The target is an endonuclease from the Terrabacteria group.

Target sequence: MTQLKEGDFFLPYNKNLVERAREMRKNPTPAEGKLWNLLKGTRPFGRDGIRVWRQRPIDHFIVDFYIPQLNLVIEVDGDSHFSPDGQAYDQERSRIIEGYDLTVVRFTNHEVLHNLDEVWERICEFLPF

Starting minibinder sequence: DEEVFQEFKRRFTKYLDAFKEVLERRGEERLREFIIRKAKKIAPKASEKVLQRLVDLILSLIQ

This is the structural model for those sequences.
Amino acid sequence: MTQLKEGDFFLPYNKNLVERAREMRKNPTPAEGKLWNLLKGTRPFGRDGIRVWRQRPIDHFIVDFYIPQLNLVIEVDGDSHFSPDGQAYDQERSRIIEGYDLTVVRFTNHEVLHNLDEVWERICEFLPF
Amino acid sequence: DEEVFQEFKRRFTKYLDAFKEVLERRGEERLREFIIRKAKKIAPKASEKVLQRLVDLILSLIQ
């Protein structure tokens, strides 16, 4: 496991997922793309501020967005995740990720595409005041 | 008290860009609620006078 920089030196990083993560970054869903454009282009986030990673390997998962300074994982889920089997998988995934002292926040595709202003405010609740 | 206000000022003025975006996306009433909610997390017993002073400061700096 590659040791992670900043804050959580024990967060696992599976190199075997790196190439898969790169492919996912080339082919974002519309909601993922919209949220990425918001986060990369809106202060205090971005390259010179609070850094956001997309399609980041954590443990054996690739998470949609990871913000290490906030200990925050953001997941953008499609409608298929609301079935009983999808909900059970999401709960177990969240439990594993939260075991690394990370907070998981989930948004639907609809929220990102149609309620982005609310999504922004909810993410800002995690700013380190 | 003045010490609480100065601590609010120090912490909150780091994020003026985030507040400006909340103002533009959600409007002034929502921004006021957001500022007060965050301030009460830091100092739950802060007086209403101190909270309003903070809100007024932030609004003056981003408008």
């Amino acid at each position: 496991m590659t040791q992670l920089k900043e804050g959580d030196f024990f967060l696992p990083y599976n190199k075997n997922l790196v190439e898969r993560a790169r492919e996912m970054r080339k082919n974002p869903t519309p909601a993922e793309g919209k949220l990425w454009n918001l986060l990369k282009g809106t202060r205090p986030f971005g390259r010179d501020g609070i850094r956001v990673w997309r399609q980041r390997p954590i443990d054996h998962f690739i998470v949609d967005f990871y913000i290490p300074q906030l200990n925050l994982v953001i997941e953008v889920d499609g409608d298929s995740h609301f079935s009983p089997d999808g909900q059970a998988y999401d709960q177990e995934r969240s439990r594993i990720i939260e075991g690394y002292d990370l907070t998981v926040v989930r948004f639907t595709n609809h929220e990102v595409l149609h309620n982005l202003d609310e999504v922004w405010e909810r993410i800002c609740e995690f700013l380190p005041f | 008290d003045e010490e609480v206000f100065q601590e609010f000022k120090r912490r909150f003025t780091k994020y003026l860009d985030a507040f400006k975006e909340v103002l533009e996306r959600r409007g002034e009433e929502r921004l006021r609620e957001f500022i007060i909610r965050k301030a009460k997390k830091i100092a739950p017993k802060a007086s209403e006078k101190v909270l309003q002073r903070l809100v007024d400061l932030i609004l003056s700096l981003i408008q």

All structures and binding outcomes here are computed predictions, not measurements.

Trial 1 makes R30Y and F34H in the starting binder, which serves as the parent until a variant improves on it. In binder helix 2, Arg30 forms a salt bridge with target Glu121, and Phe34 rests against target Glu121, Cys124 and Glu125. In the prediction, the variant looks like a far worse binder than the parent. It has no reliable pose, so its contacts are unknown, and either mutation could be responsible.

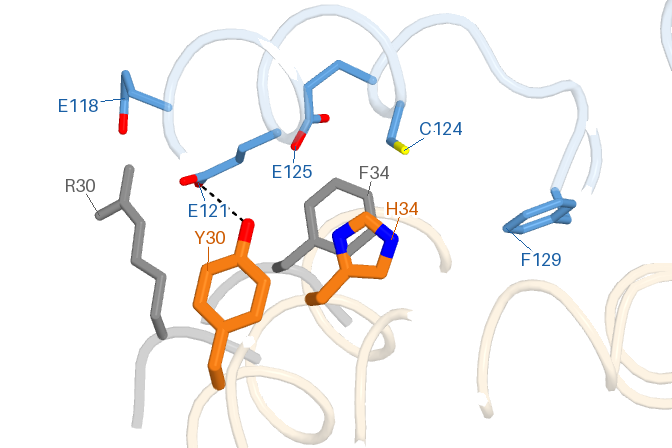
F34H and R30Y, with old side chains in gray, new ones in orange, and target residues including Glu121, Cys124 and Glu125 in blue. These views use one predicted model apiece and draw its polar contacts as dashes; the description keeps to bonds found in a majority of the models.

Trial 2 pairs Y15H with F34V, changing Phe34 along with Tyr15, which lies in binder helix 1 against target Leu127, Pro128 and Phe129. The complex is predicted to be far looser than the parent's. No clear pose emerges, perhaps because both smaller side chains offer less packing surface.

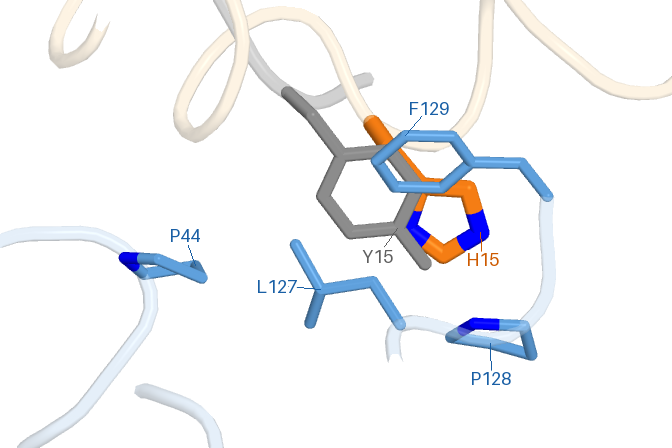
Y15H near target Leu127, Pro128 and Phe129.

Trial 3 makes only F34R, replacing the ring beside target Cys124. Taken alone, this variant is expected to bind far less tightly. It cannot be placed with confidence, suggesting that this spot needs nonpolar packing more than a positive charge, despite the nearby glutamates.

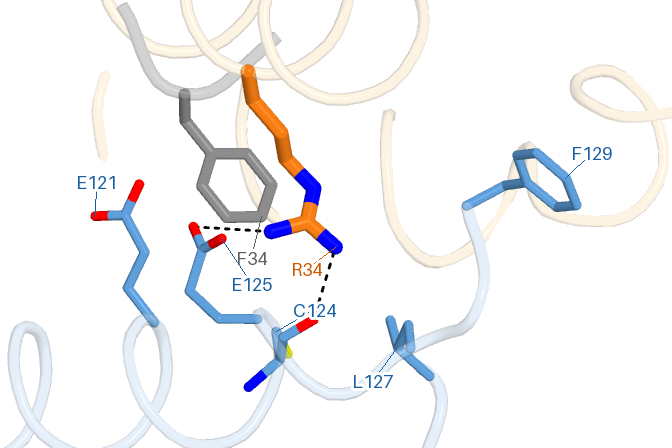
F34R near target Glu121, Cys124 and Glu125.

Trial 4 combines Y15M, facing the target's terminal loop, with R37Y. Binder Arg37 forms salt bridges with target Glu121 and Glu125. With both mutations, the modelled binder appears to bind less tightly. Its pose is uncertain, but a neutral tyrosine could not keep those bridges.

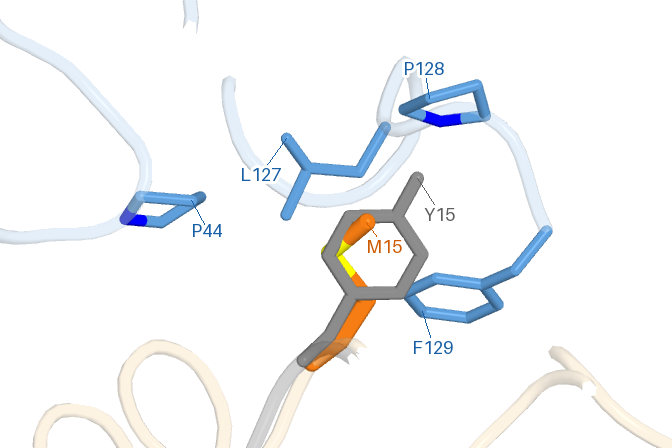
Y15M near target Leu127, Pro128 and Phe129.

Trial 5 joins R37Y to F19Y, at a binder ring that touches target Phe129. The prediction is that this variant binds worse, again without a dependable pose. The shared R37Y is a plausible cause, though neither trial isolates it.

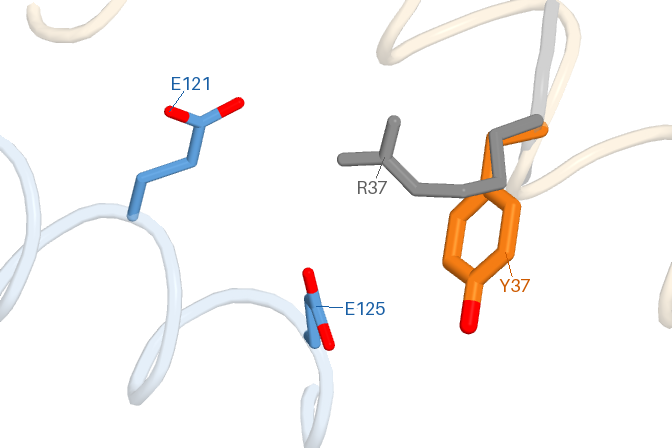
R37Y near target Glu121 and Glu125.

Trial 6 makes D17I, where the binder meets target Arg43, and F34K, beside target Cys124. The variant looks like a far worse binder in the prediction. Its placement is unresolved, but the result fits a need for the Phe34 ring.

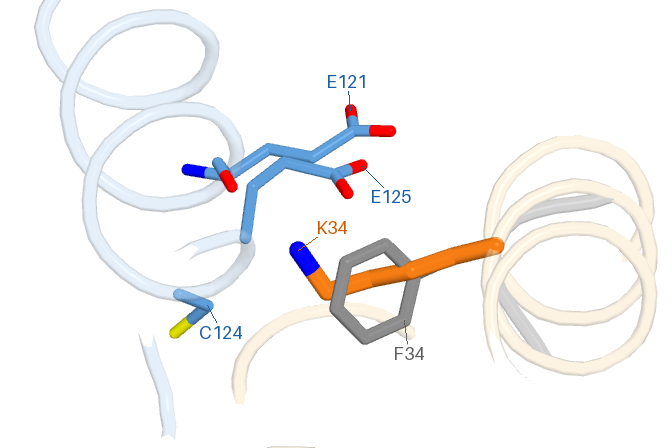
F34K, laid onto the parent's pose, near target Glu121, Cys124 and Glu125.

Trial 7 makes R25K and R26K in helix 1. Binder Arg25 pairs with target Asp117 and leans on Trp120, while binder Arg26 pairs with target Glu118 and Glu121. The computed complex is likely far looser and has no settled pose. Lysine keeps the charge, so arginine's reach or broad hydrogen-bonding group may matter.

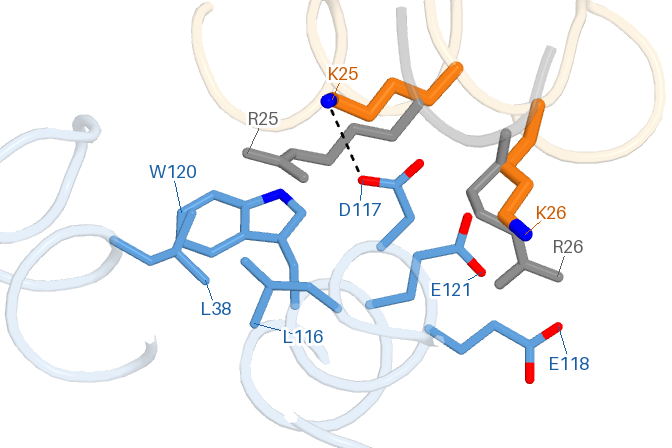
R25K and R26K near target Asp117, Glu118, Trp120 and Glu121.

Trial 8 tests R30V, replacing a salt-bridge partner of target Glu121. On its own, this mutation is predicted to weaken binding. There is no trustworthy pose to inspect, but valine both removes a charge and suits helices poorly.

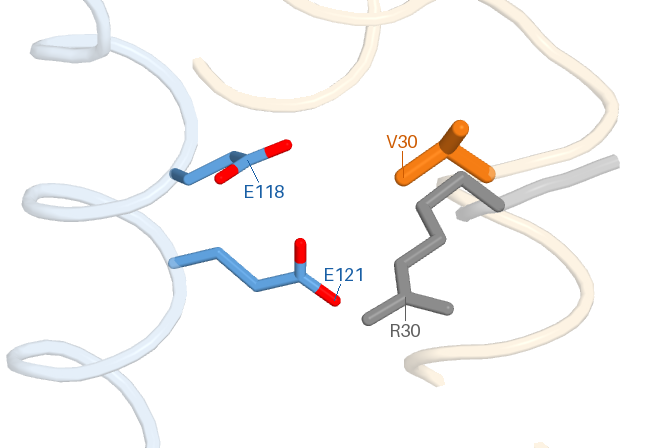
R30V near target Glu118 and Glu121.

Trial 9 combines R11F, R25N and R37Y. Binder Arg11 only grazes target Phe129, whereas Arg25 and Arg37 bridge to the target's acidic helix. With these mutations, modelled binding appears far weaker. No pose is convincing, plausibly because so much complementary charge is gone.

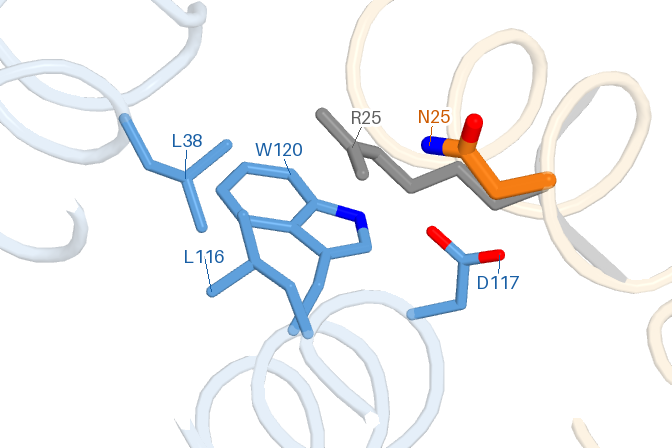
R25N, laid onto the parent's pose, near target Asp117 and Trp120.

Trial 10 makes A18F, enlarging a helix 1 residue that touches target Pro44. Predicted binding is about the same, so the parent stays. The new ring also reaches target Trp120, Cys124, Leu127 and Phe129, but binder Tyr15 loses target Leu127 and Pro128. The gains and losses may cancel.

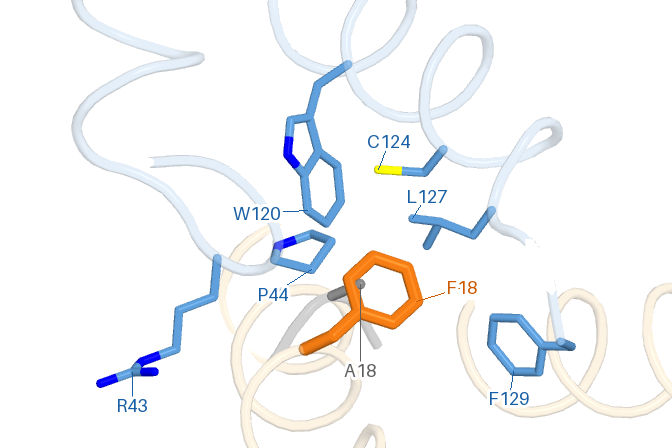
A18F near target Pro44, Trp120, Cys124, Leu127 and Phe129.

Trial 11 makes Y15R, at the target's terminal loop, and R30K, opposite target Glu121. The modelled variant looks neither better nor worse and is not kept. Binder Arg15 touches only target Phe129, and Lys30 has no lasting contact, while binder Arg11 and Phe34 gain contacts with Phe129. The Arg30 salt bridge thus seems dispensable here.

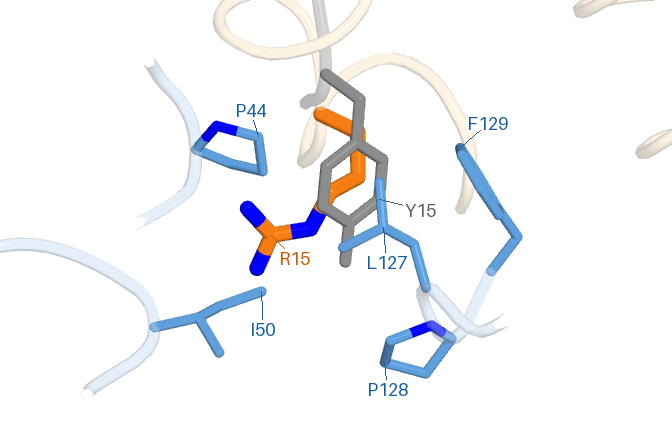
Y15R near target Leu127, Pro128 and Phe129.

Trial 12 makes F12I and Y15N, replacing helix 1 rings that both touch target Phe129. The complex is predicted to be tighter, and this variant becomes the parent. Binder Ile12 still meets Phe129, now joined by binder Phe8, and Asn15 hydrogen-bonds to the backbone of target Pro128. Smaller side chains may let the loop settle differently, though neither mutation can be credited alone.

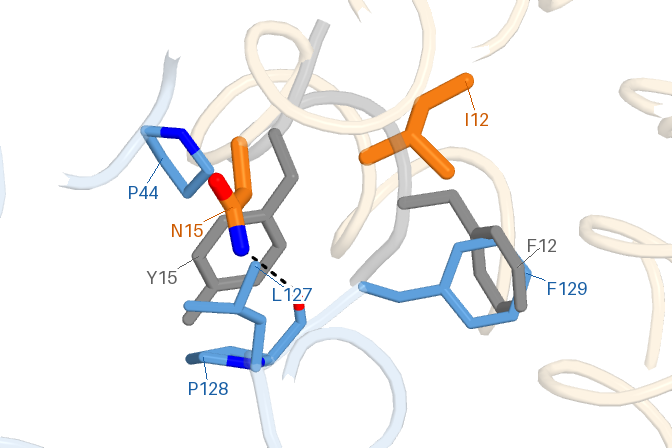
F12I and Y15N near target Pro128 and Phe129, with the old binder laid onto the new pose.

Trial 13 combines N15G, K38M and I42V. Binder Asn15 bonds to the target backbone at Pro128, and Lys38 does so at Cys124 and Leu127, while binder Ile42 touches target Phe129. This variant is expected to bind about as tightly as the parent, which stays. Met38 and Val42 lie against target Phe129, and Gly15 hardly reaches it. A new bond from binder Arg11 to the Phe129 backbone may offset those lost.

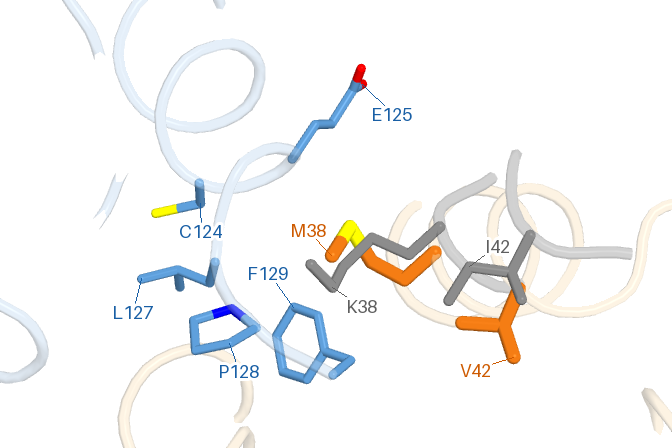
K38M and I42V near target Cys124, Glu125 and Phe129.

Trial 14 tests E21A. Binder Glu21 sits against target Thr42 and Trp120 and forms a salt bridge with target Arg43. With E21A, the modelled binder appears to bind more tightly and becomes the parent. Ala21 still touches Arg43 and Trp120, and binder Arg25 regains contact with Trp120. A small, uncharged side chain probably fits better beside that ring, even at the cost of a salt bridge.

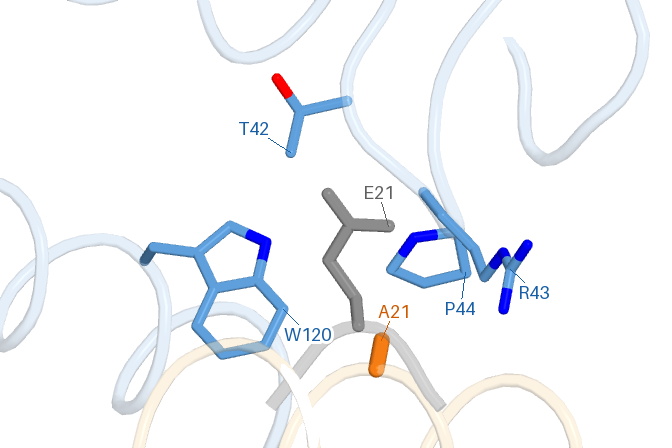
E21A near target Thr42, Arg43 and Trp120.

Trial 15 makes N15Y and V22L. In this parent, Asn15 touches target Pro128 and Phe129, and Val22 touches target Trp120. The prediction is that the variant binds worse. Tyr15 adds target Pro44 and Leu127, and Leu22 adds target Glu121, but binder Phe8 leaves Phe129 and binder Glu24 loses its bridge to target Arg43. The extra bulk may displace useful contacts.

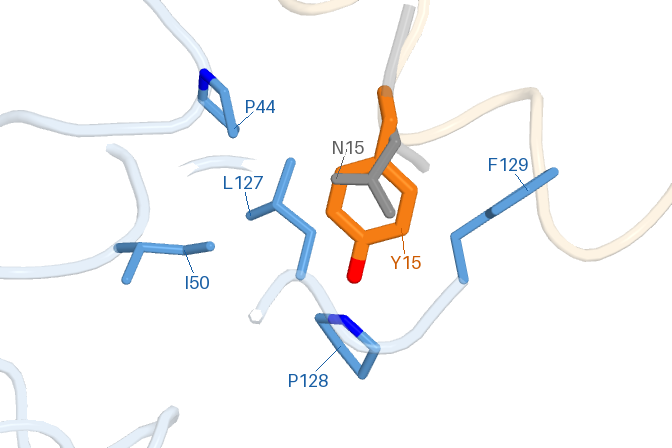
N15Y near target Pro44, Leu127, Pro128 and Phe129, with the old binder laid onto the new pose.

Trial 16 combines F8L, A21E and A39G. Binder Phe8 and Ala39 touch target Phe129, and Ala21 meets target Arg43 and Trp120. The variant looks like a far worse binder in the prediction, with no reliable pose. Restoring Glu21 probably contributes, and glycine may destabilize helix 2.

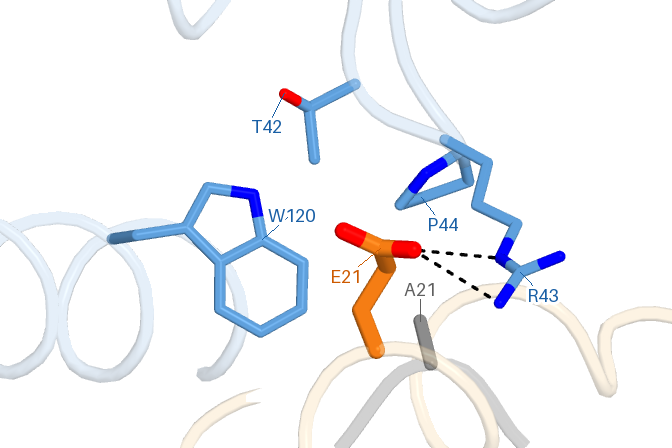
A21E near target Thr42, Arg43 and Trp120.

Trial 17 makes N15Y alone, beside target Pro128 and Phe129. The complex is predicted to be far looser, and its geometry is uncertain. Tyrosine seems to fit this parent poorly, and V22L apparently softened that cost in trial 15.

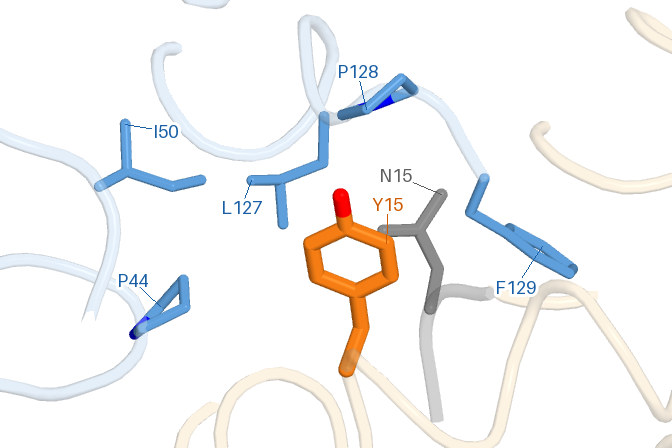
N15Y near target Leu127, Pro128 and Phe129.

Trial 18 combines I12F, V22L and K38M. Binder Ile12 touches target Phe129, Val22 touches target Trp120, and Lys38 bonds to the target backbone at Glu125 and Leu127. Taken together, the mutations are expected to tighten binding, and all are carried forward. Phe12 and Met38 contact target Phe129, Leu22 spans target Trp120 and Glu121, and binder Arg11 bonds to the Phe129 backbone. Fuller nonpolar packing may explain the joint gain.

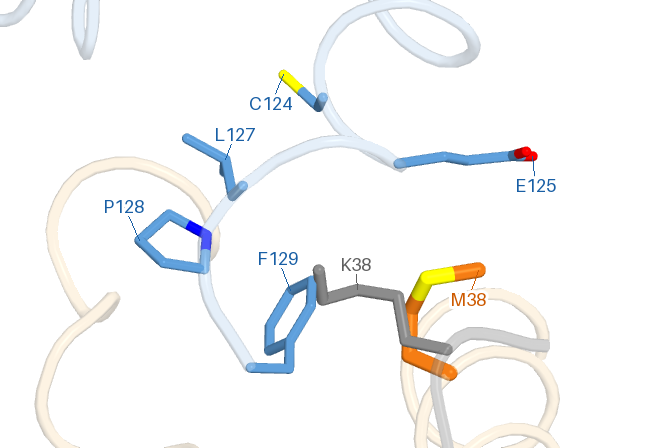
K38M near target Glu125, Leu127 and Phe129.

Trial 19 makes N15Y and L22N. Binder Asn15 now touches only target Phe129, while Leu22 lies against target Trp120 and Glu121. With this pair, the modelled binder appears to bind more tightly and replaces the parent. Tyr15 covers target Leu127, Pro128 and Phe129, and Asn22 hydrogen-bonds to target Trp120. That bond may drive the gain, or the changed neighbors may now accommodate tyrosine.

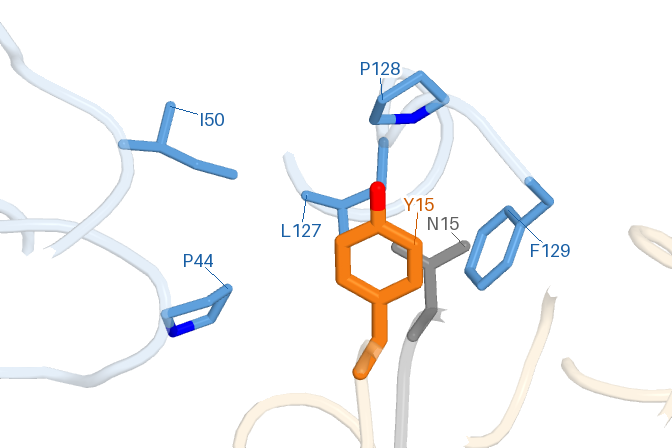
N15Y near target Pro44, Leu127, Pro128 and Phe129.

This variant is the best overall and is predicted to bind far better than the start. Positions 12 and 15 have reverted, leaving E21A, V22N and K38M as the net mutations.

Final sequence: DEEVFQEFKRRFTKYLDAFKANLERRGEERLREFIIRMAKKIAPKASEKVLQRLVDLILSLIQ

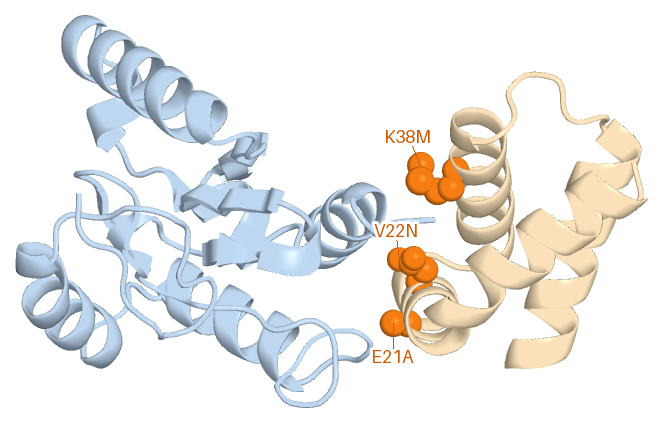
The final complex, with the target in pale blue, the binder in pale orange, and side chains that differ from the start as orange spheres.

The predictions favor a binder that meets the target's acidic helix with arginines, especially at positions 25, 26 and 37, and keeps Phe34 against target Cys124. Beside target Trp120, they favor a small alanine at binder position 21 and, in the final combination, a hydrogen-bonding asparagine at 22. Around target Phe129, they favor largely nonpolar side chains, supplied by binder Phe12, Tyr15, Phe19, Met38 and Ile42, although the choice at 15 depends on the rest of the binder.

They disfavor replacing binder Phe34 with small or polar residues, swapping Arg25 and Arg26 together for lysines, and placing valine at 30 or glutamate at 21. Added bulk is also best avoided where it wins contacts only by displacing others.